# Nanobody mutations against a DUF1904 family protein

The target is a DUF1904 family protein from *Coprococcus catus*, possibly one domain of it: MPFIRTTTNVNLAVDQEKRLRTGTAELVRDILNKDPIRMMTAYEGNIHLCRGGDDRRNVPTAFVECKFFGGGGYEVFEAFDKAMHELYRNVLSIQPQDLYIKYEVIYGWDEPAKIFKI

The starting nanobody, numbered sequentially along its chain: EVQLVESGGGLVQPGGSLRLSCAASGVTFSAIIMGWFRQAPGKGREFVATHSVIGGSYRTNYADSVKGRFTISRDNAGNSVYLQMNSLRAEDTAVYYCLFIFLTDSPDRAIRSYWGQGTQVTVSS

A model of the two together, with the target as the first chain:
């Protein structure tokens, strides 16, 4: 079950967020072999992000946190990482060096009641 | 409509070699990811190899189980991907699927992915 949070200084338009979440869902499904119906994404735009200690940076930048319960080998995360960089470059004009992605494999994960597991 | 066609599968003895090909038709642009996945009977689909393009550069990535034996490559136009499989083992027996991932300019979707229908590789004495 993936949780993917994006924090960015870009002002996210509705269509940009939609393109990010649908693109992320396809990558999770096809590269990571995980069911996107169990995926949650969160987007926080127009955030004051500092890079290199400068709080006035005007470079499109994002920090993405990916949490997975269980996972494939680290090799499949590398392919996912490259695709995510291209997605964010295409949608938000964030260059590869300005997109930071963190990957966490979570040992414990609490799911809602059986209603979501059926 | 984009279609992917795999070829090159077959029956081979342990230690043998095969070269898989996957050609995309109906495309006007290059994929950002071309890859190979495989699925053995009764098992989930597993990653084999990818060729990724990022910022004008490219990178290959392999599952640990195939490193040193398999080599992924692509043609110059970006319409075909290949998997050279050497030193084949019985555990390499599977249906091999190619995957292409494209960026789009659609307002609703930035990514389109396409799977081939699969090609059988059987390694048996």
């Amino acid at each position: 079950m993936p949780f993917i949070r994006t924090t960015t200084n870009v002002n996210l338009a509705v269509d940009q967020e939609k393109r990010l979440r649908t693109g992320t869902a396809e990558l999770v499904r096809d590269i990571l072999n995980k069911d996107p119906i169990r995926m949650m994404t969160a987007y926080e735009g127009n955030i004051h992000l500092c890079r290199g200690g400068d709080d006035r940076r005007n470079v499109p930048t994002a920090f993405v946190e990916c949490k997975f319960f269980g996972g494939g080998g680290y090799e499949v995360f590398e392919a996912f990482d490259k695709a995510m960089h291209e997605l964010y470059r295409n949608v938000l004009s964030i260059q590869p060096q300005d997109l930071y992605i963190k990957y966490e494999v979570i040992y414990g994960w609490d799911e809602p009641a059986k209603i979501f597991k059926i | 409509e984009v279609q992917l066609v795999e070829s090159g599968g077959g029956l081979v003895q342990p230690g043998g070699s095969l070269r898989l090909s996957c050609a995309a038709s109906g495309v006007t642009f290059s994929a950002i990811i071309m890859g190979w996945f495989r699925q053995a009977p009764g098992k989930g689909r597993e990653f084999v190899a990818t060729h990724s393009v990022i910022g004008g550069s490219y990178r290959t990535n392999y599952a640990d189980s195939v490193k040193g034996r398999f080599t992924i490559s692509r043609d110059n136009a970006g319409n075909s991907v290949y998997l050279q499989m050497n030193s084949l083992r019985a555990e390499d027996t599977a249906v091999y699927y190619c995957l292409f991932i494209f960026l789009t300019d659609s307002p609703d979707r930035a990514i389109r992915s396409y799977w081939g229908q699969g090609t059988q590789v059987t390694v048996s004495s």

All structures and binding outcomes here are computer predictions, not measurements.

## G55→N/D108→Y

The starting nanobody is the first template, the best design so far. Its G55 (CDR2) makes a backbone hydrogen bond to target E86, while D108 (CDR3) forms a salt bridge with K18 and a backbone hydrogen bond to T22. Is the predicted effect of G55→N/D108→Y on affinity positive, negative or null?

Strongly negative. The mutant cannot be placed reliably on the target. Losing either glycine's flexibility or aspartate's charge could be responsible.

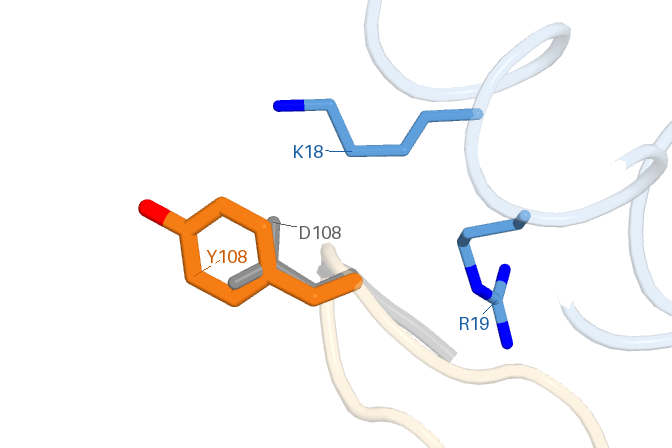
D108→Y near target K18 and R19, with the old side chain gray, the new one orange and target residues blue. Only one of the repeated predictions is pictured each time, with dashes for its possible hydrogen bonds; the discussion ignores those that don't recur across predictions.

## T50→W/L103→H

Binder T50 (CDR2) rests on target A79, and L103 (CDR3) on N90. Could T50→W/L103→H give a tighter predicted hold?

No, a far looser one, with no dependable binding arrangement. Tryptophan may be too large for the space beside A79, though the histidine could also contribute.

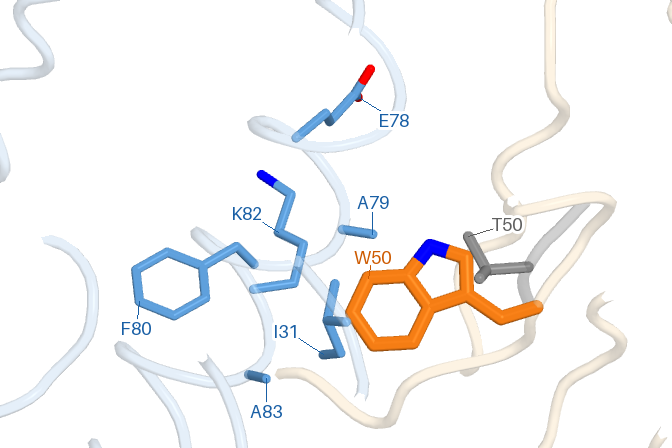
T50→W among target I31, A79, K82 and A83.

## D105→S/A110→G

In CDR3, D105 only grazes target R19, while A110 lies against it. Is D105→S/A110→G predicted to bind worse than the template?

No, better, and it becomes the template. S105 remains peripheral, but G110 hydrogen-bonds through its backbone to target N90 and the backbone of R19. Binder T104 and R109 gain backbone bonds too, although D108 loses its salt bridge and S113 its bond to target R29. Removing a methyl group may let the loop settle closer.

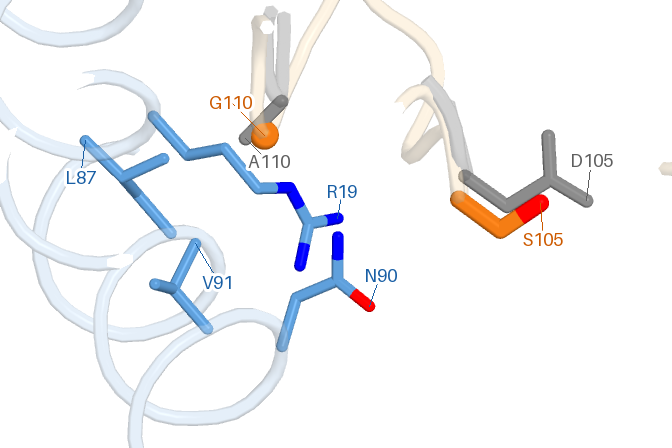
A110→G and D105→S near target R19, L87, N90 and V91.

## I54→S/I111→V

Binder I54 (CDR2) contacts target K82, and I111 (CDR3) nestles among G23, E26, L27 and L87. How is predicted binding affected by I54→S/I111→V?

Positively, so both mutations join the template. S54 lies against target E86, and V111 keeps G23, L27 and L87 while releasing E26. Serine may suit its charged surroundings, and valine still covers the hydrophobic patch, but their contributions cannot be separated.

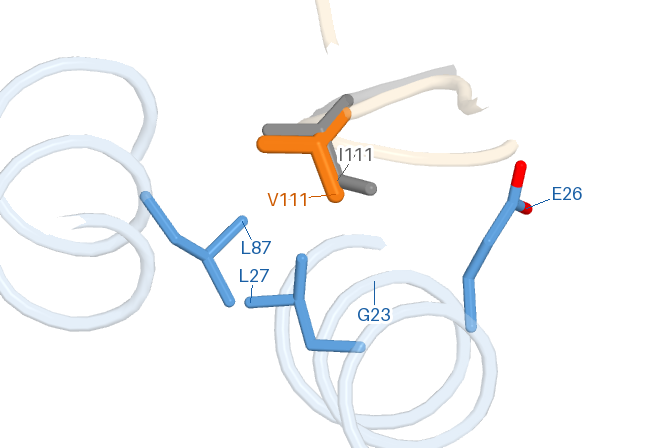
I111→V among target G23, E26, L27 and L87.

## R109→D/S113→H

In CDR3, R109 forms a salt bridge with target E26 and a backbone bond to R19, while S113 hydrogen-bonds to E26 and D30. Does R109→D/S113→H raise, lower or preserve predicted affinity?

It lowers it sharply, leaving the complex uncertain. Aspartate may repel E26, and histidine may be too bulky to reproduce serine's short hydrogen bonds.

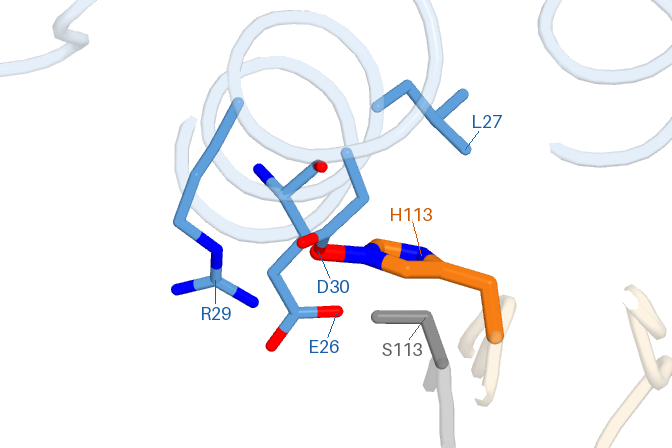
S113→H beside target E26, L27, R29 and D30.

## I33→E/R109→Q

Binder I33 (CDR1) touches target A83, and R109 pairs with E26. Could I33→E/R109→Q tighten the modelled grip?

No, it is much looser, and no convincing complex emerges. Burying glutamate against a nonpolar surface is a plausible cost, although the salt bridge at 109 is removed as well.

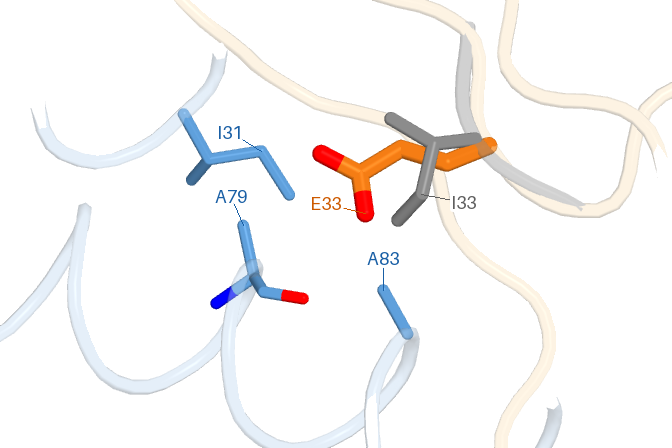
I33→E near target I31, A79 and A83, overlaid on the template's pose.

## S54→T/G110→A

Binder S54 touches target E86, and the backbone of G110 bonds to R19 and N90. Is S54→T/G110→A expected to bind worse than the template?

Yes, worse. T54 bonds to the backbone of target K82 and touches H85 and P96. A110 leans on R19 without glycine's hydrogen bonds, while binder R109 loses its R19 bond and V111 its L87 contact. This fits the idea that a methyl at 110 holds the loop away, without clearing threonine of blame.

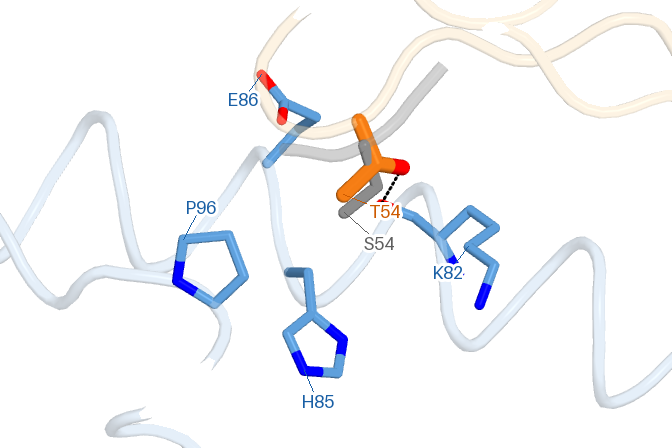
S54→T beside target K82, H85, E86 and P96.

## I32→L/S105→L

Binder I32 (CDR1) lies against target E86, and S105 brushes R19. What does I32→L/S105→L do to predicted binding?

It weakens it greatly. Yet L32 touches both A83 and E86, and L105 lightly meets R19 and N90. These contacts do not explain the drop.

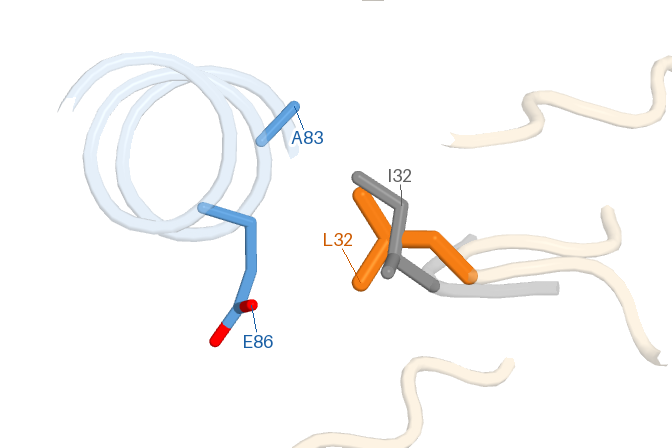
I32→L beside target A83 and E86.

## T104→G/R109→S

Binder T104 (CDR3) makes backbone bonds to target R19 and N90, while R109 engages R19 and E26. Is the computed effect of T104→G/R109→S positive, negative or null?

Roughly null, so the template stays. G104 keeps both bonds, which need no side chain. S109 touches T22 and hydrogen-bonds to E26 and the G23 backbone, perhaps compensating for the salt bridge.

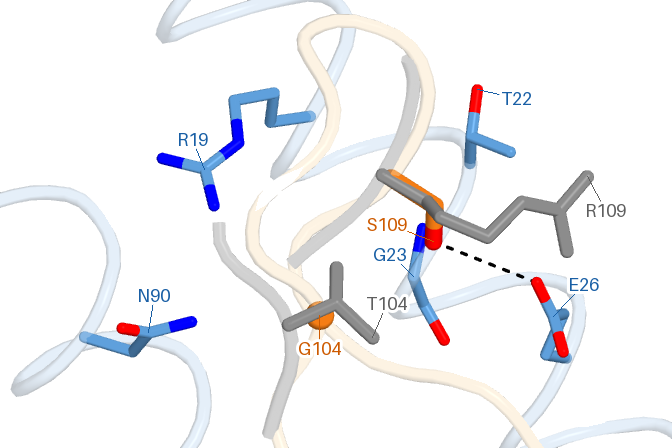
R109→S and T104→G near target R19, T22, G23, E26 and N90.

## R59→F

Binder R59 (CDR2) forms a salt bridge with target E78 but also sits near positively charged K82. Could R59→F strengthen the predicted hold?

Yes, it is tighter, and F59 enters the template. The ring rests on K82, probably replacing repulsion with contact along lysine's hydrocarbon stem. In the framework, D64 gains a backbone bond to target E75, while K67 loses its salt bridge there.

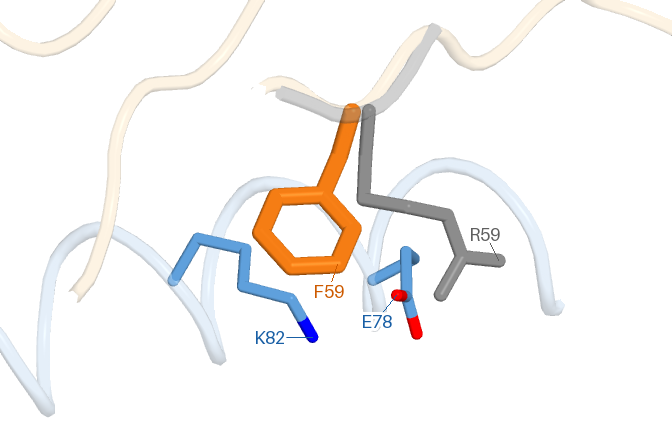
R59→F beside target E78 and K82.

## R109→E/S113→H

Binder R109 pairs with target E26, and S113 bonds to E26 and D30. Does R109→E/S113→H fall below the template in predicted binding?

Yes, far below, with no trustworthy placement. Again an acid near E26 accompanies histidine at 113, so repulsion and crowding remain equally possible causes.

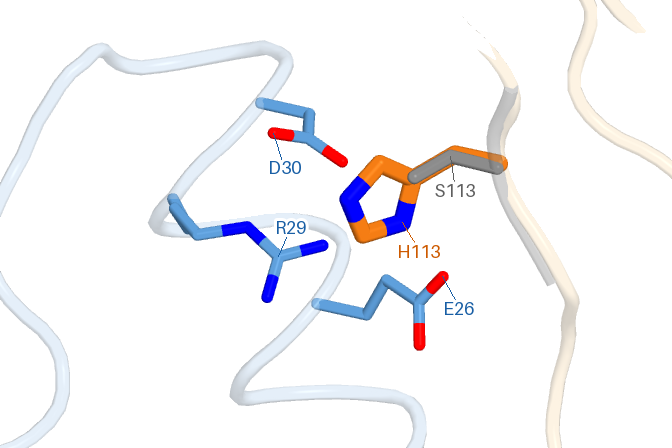
S113→H near target E26, R29 and D30, overlaid on the template's pose.

## F59→R/T104→S

Binder F59 rests on target K82, and the T104 backbone bonds to R19 and N90. How does modelled binding respond to F59→R/T104→S?

It hardly changes, and the template stands. R59 regains the E78 salt bridge, S104 keeps both backbone bonds, and binder N61 adds hydrogen bonds to target E75 and E78. These may offset losing the ring, whose advantage seems to depend on context.

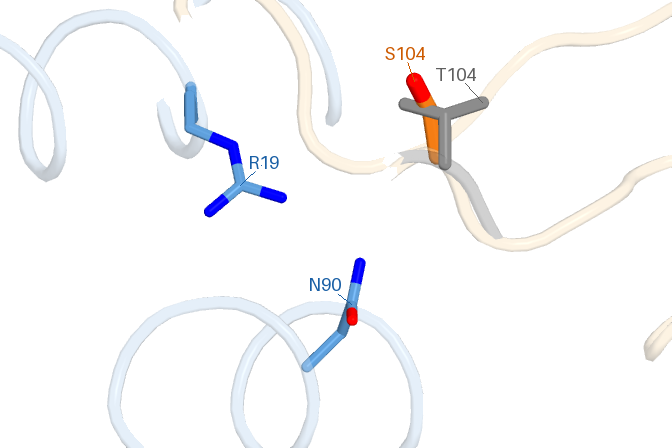
T104→S beside target R19 and N90.

## R109→A

Binder R109 meets target E26 with its charge and R19 with its backbone. Is the predicted effect of R109→A positive, negative or null?

Essentially null, so it is not adopted. A109 keeps the backbone bond, and binder R112 takes over the salt bridge to E26. Arginine at 109 appears dispensable.

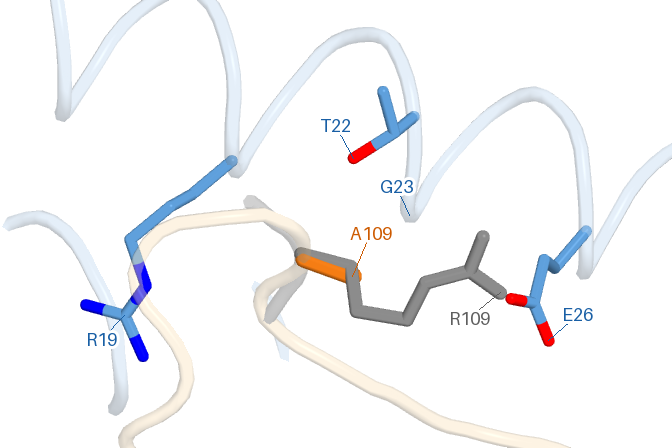
R109→A near target R19, T22, G23 and E26.

## I32→K/R109→W

Binder I32 now contacts target A83 and E86, while R109 still engages R19 and E26. Could I32→K/R109→W give a firmer computed hold?

No, a far weaker one, with the binding position unresolved. Lysine may fit poorly against A83 despite the nearby acid, or tryptophan may crowd CDR3.

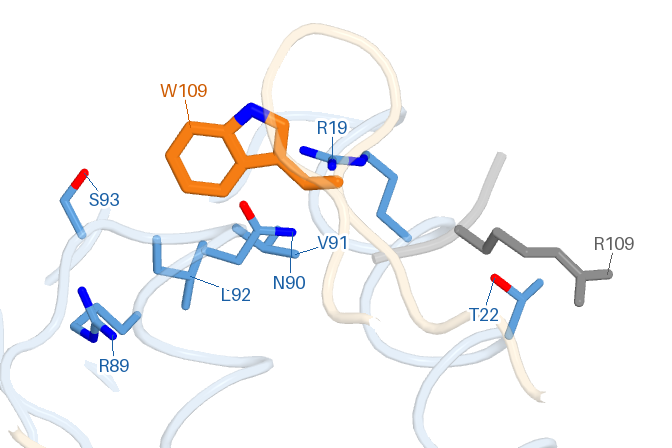
R109→W near target R19, T22, R89, N90 and V91, overlaid on the template's pose.

## F59→Y

Binder F59 lies along target K82. Is F59→Y predicted to bind worse than the template?

No, about equally, and phenylalanine stays. Y59 makes the same contact, suggesting that the ring does the work and the hydroxyl adds little.

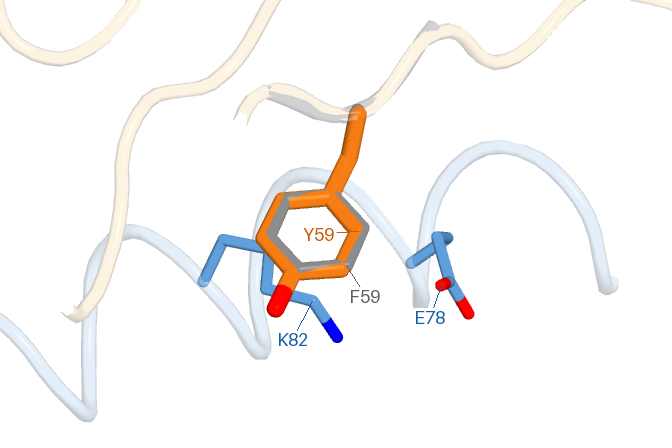
F59→Y beside target E78 and K82.

## I33→L/R109→S

Binder I33 touches target A83, and R109 bonds to R19 and E26. How is expected binding affected by I33→L/R109→S?

Positively, making this the new template. L33 contacts target I31 instead, and S109 again engages T22, G23 and E26. In the framework, Y62 and K67 bond to target E75 as D64 lets go. Serine brought no gain alongside G104, so leucine's hydrophobic fit may be what helps, but it is never tested alone.

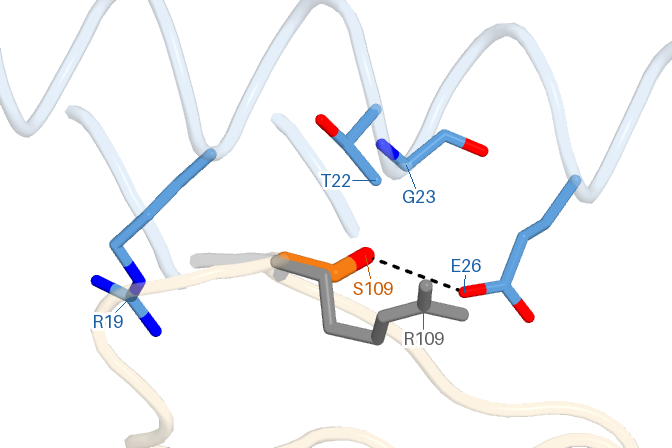
R109→S among target R19, T22, G23 and E26.

## G110→Q/V111→R

The backbone of binder G110 bonds to target R19 and N90, and V111 covers G23, L27 and L87. Does G110→Q/V111→R help, harm or spare predicted affinity?

It harms it severely, and no credible complex forms. Glutamine may push the loop away, while arginine brings bulk and charge to a hydrophobic patch.

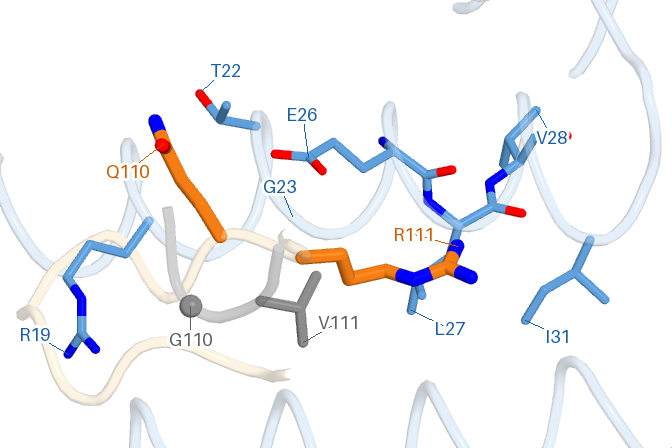
V111→R and G110→Q near target R19, G23, E26 and L27, overlaid on the template's pose.

## S105→D/S106→D

In CDR3, S105 skims target R19 and S106 bonds to it through the backbone. Could S105→D/S106→D tighten the predicted hold?

No, it stays similar, and the template is kept. D105 only brushes R19 and N90, and D106 retains the backbone bond. Neither forms a salt bridge with R19, which may be why the added charges bring nothing.

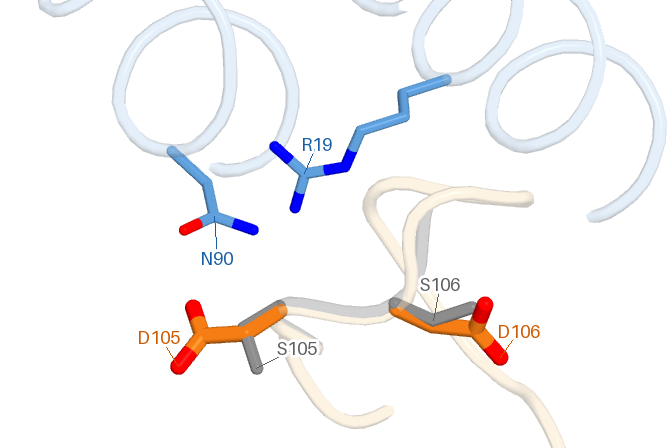
S106→D and S105→D near target R19 and N90.

## The resulting design

The best design overall carries I33→L/I54→S/R59→F/D105→S/R109→S/A110→G/I111→V. It has a confidently modelled interface and is predicted to bind far better than the starting nanobody.

Its sequence: EVQLVESGGGLVQPGGSLRLSCAASGVTFSAILMGWFRQAPGKGREFVATHSVSGGSYFTNYADSVKGRFTISRDNAGNSVYLQMNSLRAEDTAVYYCLFIFLTSSPDSGVRSYWGQGTQVTVSS

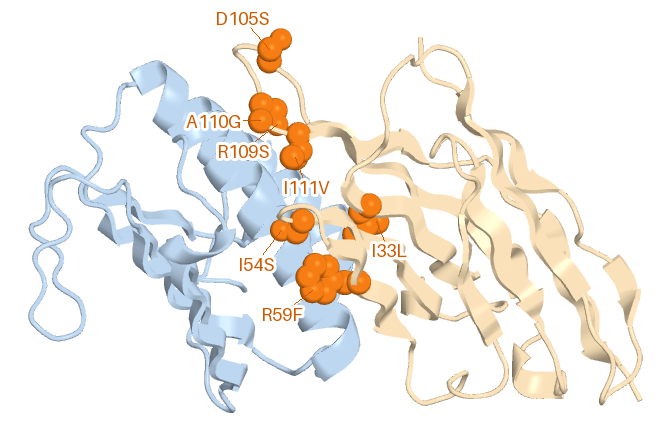
The whole final complex, with the target pale blue, the binder pale orange and side chains that differ from the start as orange spheres.

## What this target wants

The predictions favor a CDR3 that lies close against the target's helices. Binder T104, S106 and G110 reach target R19 through their backbones, with T104 and G110 also bonding to N90. Glycine appears best at 110, whereas 104 and 106 tolerate the substitutions tried. Position 109 accepts serine, alanine or arginine. Binder D108 pairs with target K18, and S113 and W115 supply hydrogen bonds to the acidic E26 and D30 patch.

They also favor moderately sized hydrophobic residues, binder L33, I101 and V111, over target L27, I31 and L87. Along target A79 to E86, the preferred set is I32, compact T50, S54 and G55, and an aromatic ring at 59 against K82. Framework F47, N61, Y62 and K67 meet target E75.

The predictions argue against charge at binder positions 32, 33 and 111, bulk at 50, 110 and 113, and acids or tryptophan at 109. G55→N/D108→Y, I32→L/S105→L and the pair containing L103→H also fare badly. All these warnings come from paired mutations, so none convicts a single residue.